The target is the PUA domain of rat 60S ribosome subunit biogenesis protein NIP7 homolog.

Target sequence: KYKVWIKPGAEQSFLYGNHVLKSGLGRITENTSQYQGVVVYSMADVPLGFGVAAKSTQDCRKVDPMAIVVFHQADIG

Starting antibody Fv (H: marks heavy-chain and L: light-chain residues, target residues have no prefix, and each chain is numbered sequentially): VH: QVQLQQSGAELVKPGASVKLSCKASGYTFTADLMYWVKQRPGQGLEWIGEIIPLFDKTNFNEKFKSKATLTVDKSSSTAYMQLSSLTSEDSAVYYCTRGELLDYWGQGTLVTVSA VL: DIQMTQSPASLSVSVGETVTITCRASENISDYLAWYQQKQGKSPQLLVYAADSLRDGVPSRFSGSGSGTQYSLKINSLQSEDFGSYYCQHNLKKPGTFGGGTKLEIK

Computed backbone of the complex, before any changes:
């Protein structure tokens, strides 16, 4: 299962339907491909919703803080 | 280098339509989103809408829903905005800009609506 | 929609002075606030994101601050290239609305 964990500062934005930026990325599962469906979690392992990886795991390490890393699809809010 | 190159100035008549283009380079076009922003002379900035090229999915400011149509051509990494039923209120500079933070902006396209 | 009230609308200042521009949101925007600079005849450029994070390449004389509904952009020791218009924008939820702008003019 492919997962993304986002930082506390990004949670409210995600729950409003915004996409996840690199600056809000906490963790991502290894070998997540670009455009892969992911489950989005808080850093406290609370599920927040679903998204699509905009970047692969490898690319997430290289992009600038303002780049989108996950496109929002759905959330619990 | 991320660049957004917009089409040239347009002089058009009331009631016509115009299609503006924004060619993106320096990043993966489908891995981000494109915003469109309106600025009338001496006035502030207004968000028109956005498109996510990967999904061909749009979201509009309600004020512009019936005025603007957003499309993309993924093969040429180009975003388009069509403005319909033009009036003098549509005379403005229109910008394309990238991402949730609007970190890169095109140079703007001046649209002048005149009889 | 969240309204952004920006003040002052214009400001005449001299090189070397310190300037503060303020932005009030109609509801808590939780630091989801950006500042843009638009020089005469140019497109806007991002200066600050997340209320206080300076974009790479922006001079350190610029700083953002604030929280909740009240935010400020400060320019220390104003330089001649800083004249132009400044806009705030919230990006908490859509539509991300802009403040009305502040025109910074040479005295």

Every structure here, and every gain, loss or tie in binding, is computed rather than measured.

## Step 1: H:I52V

H:Ile52, in CDR-H2, packs against target Phe71. Which way does predicted binding move with the shorter valine?

Result: Upward, and the variant becomes the incumbent, the best design so far. Valine keeps the Phe71 contact, while H:Asp103 no longer sits near the like-charged Asp64. Reduced repulsion may help, though the link to this mutation is unclear.

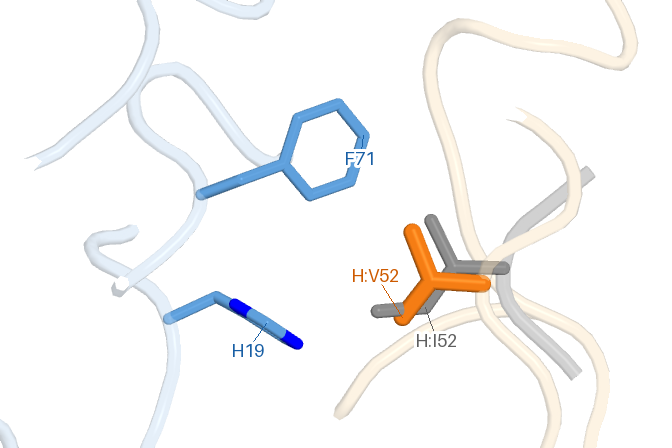
H:I52V beside target His19 and Phe71, with the old side chain gray, the new one orange and target residues blue. Here and below, any dashes link polar atoms that lie close in one sampled model; the text follows the consensus of the predictions, so the two can differ.

## Step 2: H:T28S

H:Thr28, in CDR-H1, grazes Gln34 and Tyr35. Is a serine variant expected to bind better or worse than the incumbent?

Result: Neither, so the incumbent stays. Serine brushes the same residues, suggesting that threonine's methyl group contributes little.

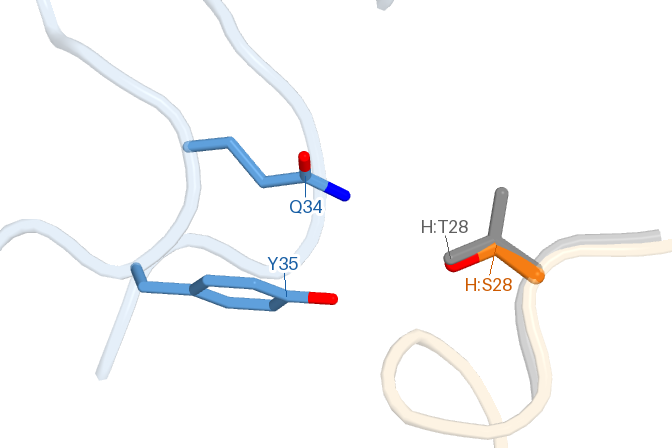
H:T28S with target Gln34 and Tyr35.

## Step 3: H:L33A

H:Leu33, in CDR-H1, rests on His19 and Ile68. What does alanine do to the modelled strength of the complex?

Result: It strengthens it, and the mutation is kept. Alanine only skims His19, Ile68 and Phe71, and packing is lost between H:Glu100 and Ile68 and between H:Asp103 and Met66. However, H:Glu50 gains a hydrogen bond to His19. The smaller side chain probably makes room for this polar partner.

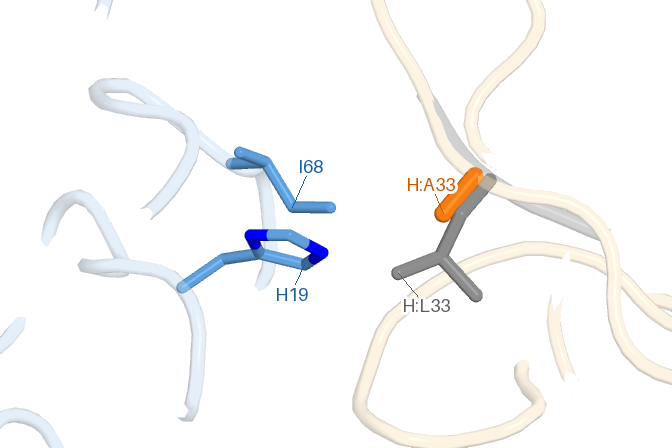
H:L33A with target His19 and Ile68.

## Step 4: H:A33V/L:K93V

H:Ala33 makes only light contact, and L:Lys93, in CDR-L3, lies against Tyr16. Would a colleague be right to expect weaker binding with valine at both?

Result: Yes, the prediction agrees, and both mutations are dropped. H:Val33 packs on His19, Ile68 and Phe71, and L:Val93 still meets Tyr16, but the H:Glu50 bond to His19 disappears. This fits a need for space at H:33, although the light-chain mutation may share the blame.

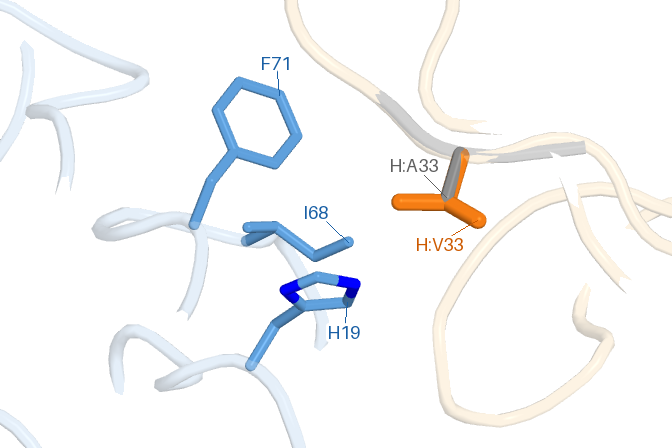
H:A33V with target His19, Ile68 and Phe71.

## Step 5: H:A31V/L:L92F

H:Ala31, in CDR-H1, makes a backbone hydrogen bond to Lys55. L:Leu92, in CDR-L3, packs on Gln12 and Tyr16 and bonds through its backbone to Asn18. Does predicted binding go down when both grow?

Result: Yes, and the incumbent stands. L:Phe92 preserves leucine's contacts, but H:Val31 loses the Lys55 bond and L:Ser30 loses its bond to Gln12. New hydrogen bonds to Gln73 and Asn18 apparently fail to compensate. Either mutation could be responsible.

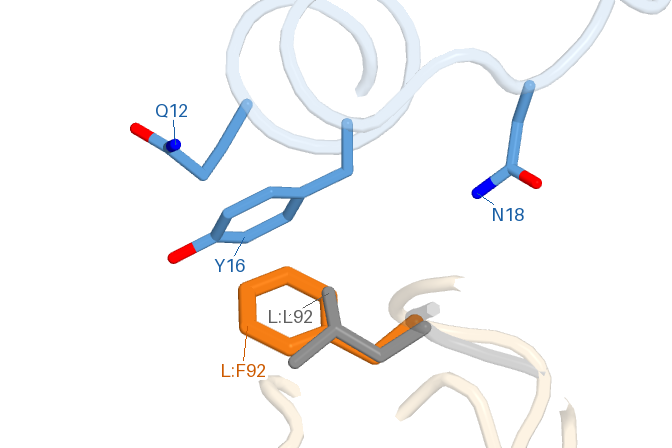
L:L92F with target Gln12, Tyr16 and Asn18.

## Step 6: L:Y32W

L:Tyr32, in CDR-L1, hydrogen-bonds to the Gly9 backbone and packs on Ser13. Is tryptophan likely to make the binder stickier?

Result: No, predicted binding is essentially unchanged, and tyrosine stays. Tryptophan retains Ser13 but loses the hydrogen bond. That bond may be worth little, or renewed heavy-chain packing on Ile68 and Met66 may offset it.

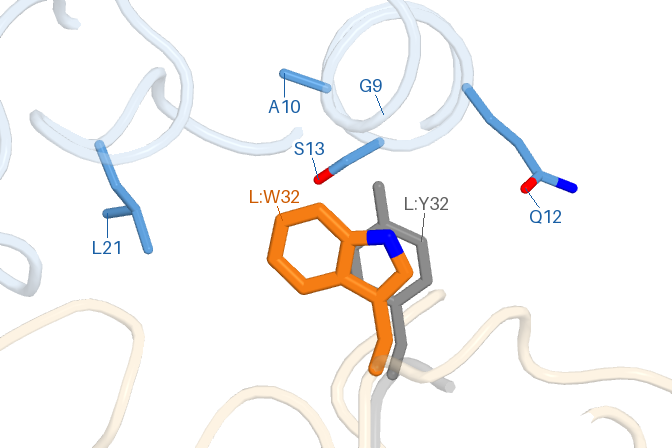
L:Y32W with target Gly9, Ala10, Gln12, Ser13 and Leu21.

## Step 7: H:A31W

H:Ala31 holds Lys55 through its backbone. In which direction does tryptophan shift computed binding?

Result: Sharply downward, so alanine remains. Tryptophan keeps the backbone bond, adds a hydrogen bond to Gln34, and packs on Gln34, Tyr35 and Lys55. These contacts do not explain the loss. Perhaps the large ring fits only with strain.

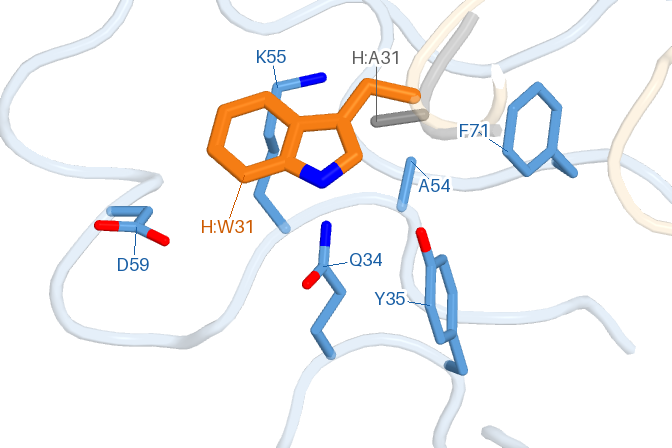
H:A31W with target Gln34, Tyr35, Ala54, Lys55, Asp59 and Phe71.

## Step 8: H:F55K

H:Phe55, in CDR-H2, lies against Phe71 and Gln73. Should we expect a lysine variant to bind better or worse than the incumbent?

Result: Far worse by prediction, and it is discarded. The complex cannot be modelled reliably, so its contacts are unknown. A flexible, charged side chain is probably a poor substitute for an aromatic ring on this largely hydrophobic patch.

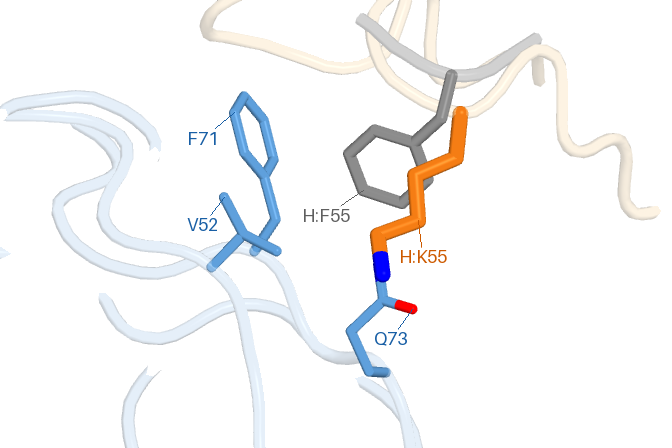
H:F55K laid onto the earlier design's pose, with target Val52, Phe71 and Gln73.

## Step 9: H:L101M/L:K94Y

H:Leu101, in CDR-H3, packs on Leu21 and Met66, while L:Lys94, in CDR-L3, brushes Gly17, Asn18 and His19. How do these mutations affect the complex's predicted strength?

Result: They weaken it, and neither is kept. Both new residues touch the same partners as before, but H:Glu100 loses its bond to the His19 backbone and H:Phe55 slips off Gln73. A small shift in the fit could be the cause, and it cannot be assigned to one mutation.

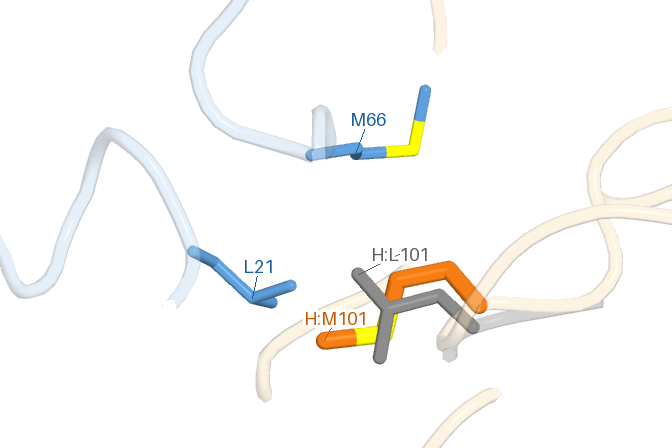
H:L101M with target Leu21 and Met66.

## Step 10: H:D56G/H:D103Q

H:Asp56, in CDR-H2, has no lasting target contact, and H:Asp103, in CDR-H3, just reaches Met66. Is it true that replacing both lowers predicted binding?

Result: No, it rises, and both mutations enter the incumbent. H:Gln103 hydrogen-bonds to the Met66 backbone, H:Glu100 regains Ile68, and H:Gly56 stays out of contact. A neutral amide plausibly suits the neighborhood of Asp64, but glycine could also help by changing its loop's shape.

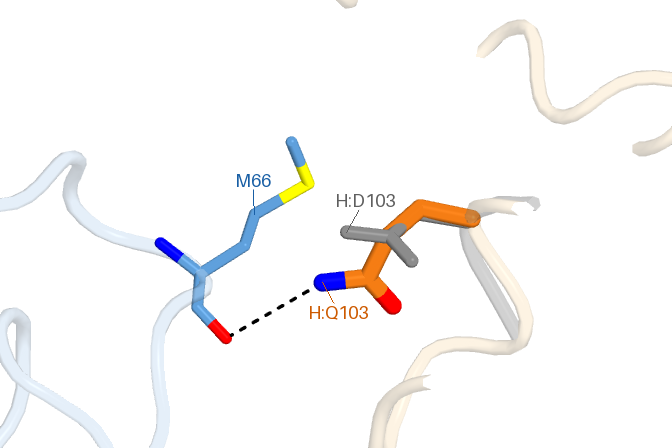
H:D103Q with target Met66.

## Step 11: H:E100Q

H:Glu100, in CDR-H3, bonds to the His19 backbone and packs on His19, Leu21 and Ile68. Does modelled binding fall without its charge?

Result: No, it goes up, and glutamine is carried forward. The contacts are the same, so the likely gain is that an amide costs less than a carboxylate to bury beside hydrophobic residues.

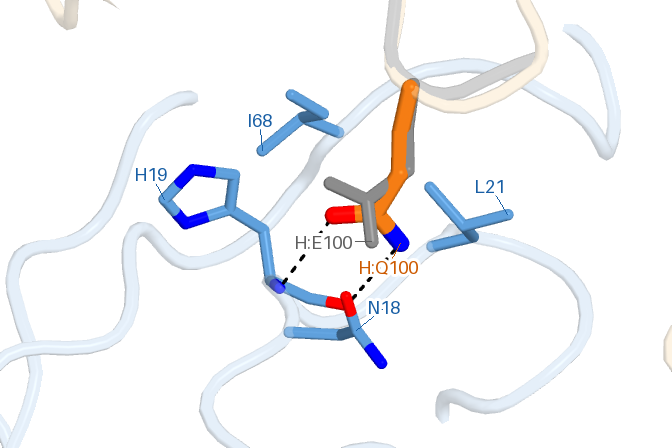
H:E100Q with target Asn18, His19, Leu21 and Ile68.

## Step 12: H:A31D

H:Ala31 still makes its backbone bond to Lys55. Is aspartate likely to give a tighter grip?

Result: No, predicted binding stays about level, and the incumbent is retained. Aspartate trades that bond for hydrogen bonds to Gln34 and Tyr35, while H:Gln100 loses its packing on Ile68. Gains and losses seem to cancel.

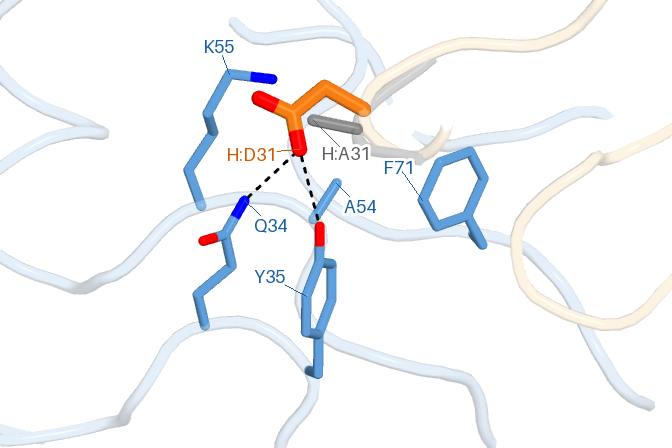
H:A31D with target Gln34, Tyr35, Ala54, Lys55 and Phe71.

## Step 13: H:T28Y/H:A31W

H:Thr28 grazes Tyr35, and H:Ala31 bonds to Lys55. Where does predicted binding go with aromatic rings at both?

Result: Down, so the pair is set aside. H:Tyr28 finds no stable partner. H:Trp31 packs on Gln34 and Lys55 and keeps the backbone bond, while H:Gln100 again loses Ile68. Given step 7, tryptophan is the likelier cause.

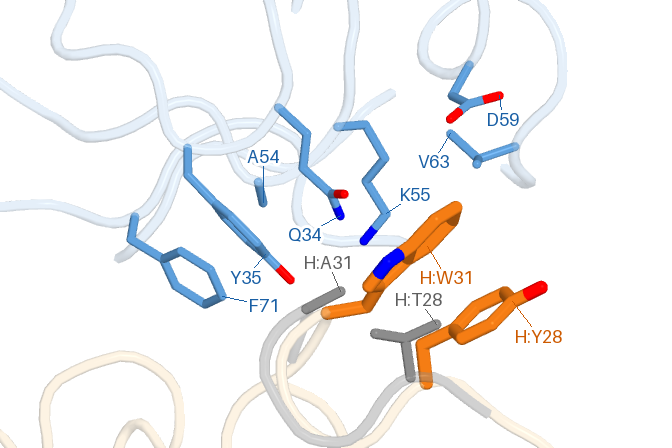
H:T28Y/H:A31W with target Gln34, Tyr35, Ala54, Lys55, Asp59, Val63 and Phe71.

## Step 14: H:D32R/L:Y49F

H:Asp32, in CDR-H1, lightly touches Ile68 and Phe71, and framework residue L:Tyr49 packs on Met66. Is this variant predicted to bind better or worse than the incumbent?

Result: Much worse, and it is not adopted. No trustworthy binding pose emerges. A long, positive arginine near Lys55 looks more disruptive than losing a tyrosine hydroxyl, but neither mutation was tested alone.

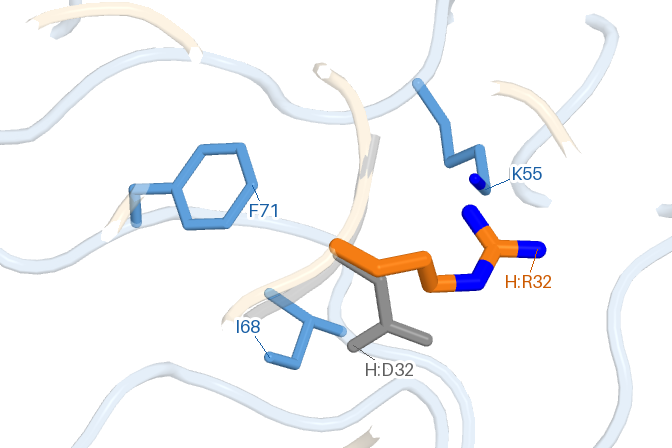
H:D32R with target Lys55, Ile68 and Phe71.

## Step 15: L:Y32L

L:Tyr32 bonds to the Gly9 backbone and rests on Ser13. What does leucine do to computed binding strength?

Result: Nothing notable, so the incumbent stays. Leucine loses the bond and hardly reaches Ser13. Together with step 6, this suggests that the position contributes little.

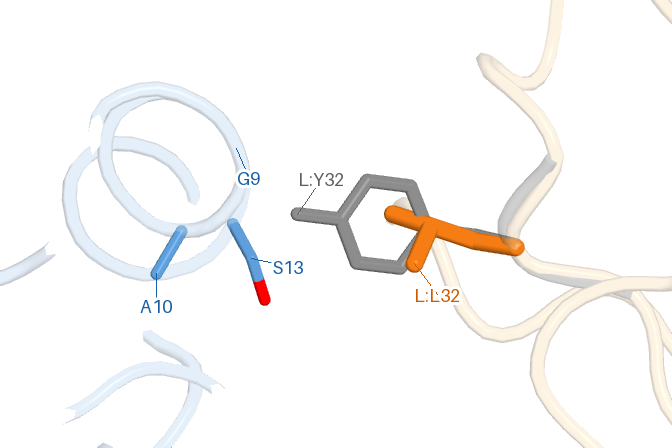
L:Y32L with target Gly9, Ala10 and Ser13.

## What the target wants

The best design comes from step 11, carries H:L33A/H:I52V/H:D56G/H:E100Q/H:D103Q, and is predicted to bind far better than the starting antibody.

Final sequence: VH: QVQLQQSGAELVKPGASVKLSCKASGYTFTADAMYWVKQRPGQGLEWIGEIVPLFGKTNFNEKFKSKATLTVDKSSSTAYMQLSSLTSEDSAVYYCTRGQLLQYWGQGTLVTVSA VL: DIQMTQSPASLSVSVGETVTITCRASENISDYLAWYQQKQGKSPQLLVYAADSLRDGVPSRFSGSGSGTQYSLKINSLQSEDFGSYYCQHNLKKPGTFGGGTKLEIK

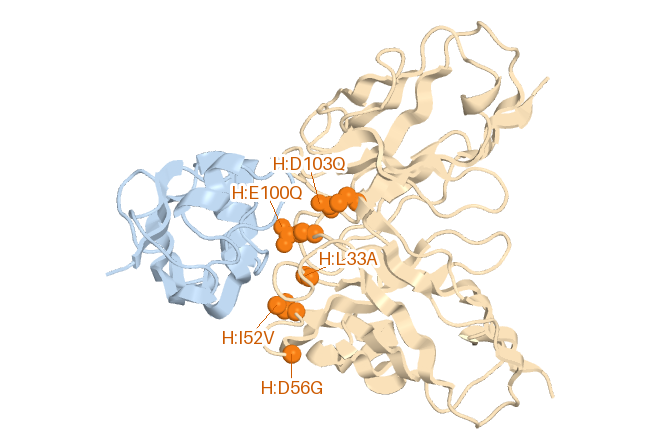
The final complex, with the target pale blue, the binder pale orange and side chains that differ from the start as orange spheres.

The predictions favor hydrophobic cover for two patches. H:Val52, H:Leu54 and the aromatic H:Phe55 meet Phe71, while H:Leu101 and L:Tyr49 meet Met66. Neutral amides suit CDR-H3, with H:Gln100 bonding to the His19 backbone and H:Gln103, which arrived together with H:Gly56, to the Met66 backbone. A small residue at H:33 appears to let H:Glu50 reach His19.

Around this core, H:Thr30 bonds to Tyr35, and L:Leu92 and L:Lys93 cover Tyr16. H:31 accepts alanine or aspartate, H:28 accepts threonine or serine, and L:32 tolerates tyrosine, tryptophan or leucine.

The predictions argue against tryptophan at H:31, lysine at H:55, a negative charge at H:100 and, less certainly, arginine at H:32 or extra bulk at H:33. On this surface, they reward leaving room and shedding buried charge more than adding contacts with larger side chains.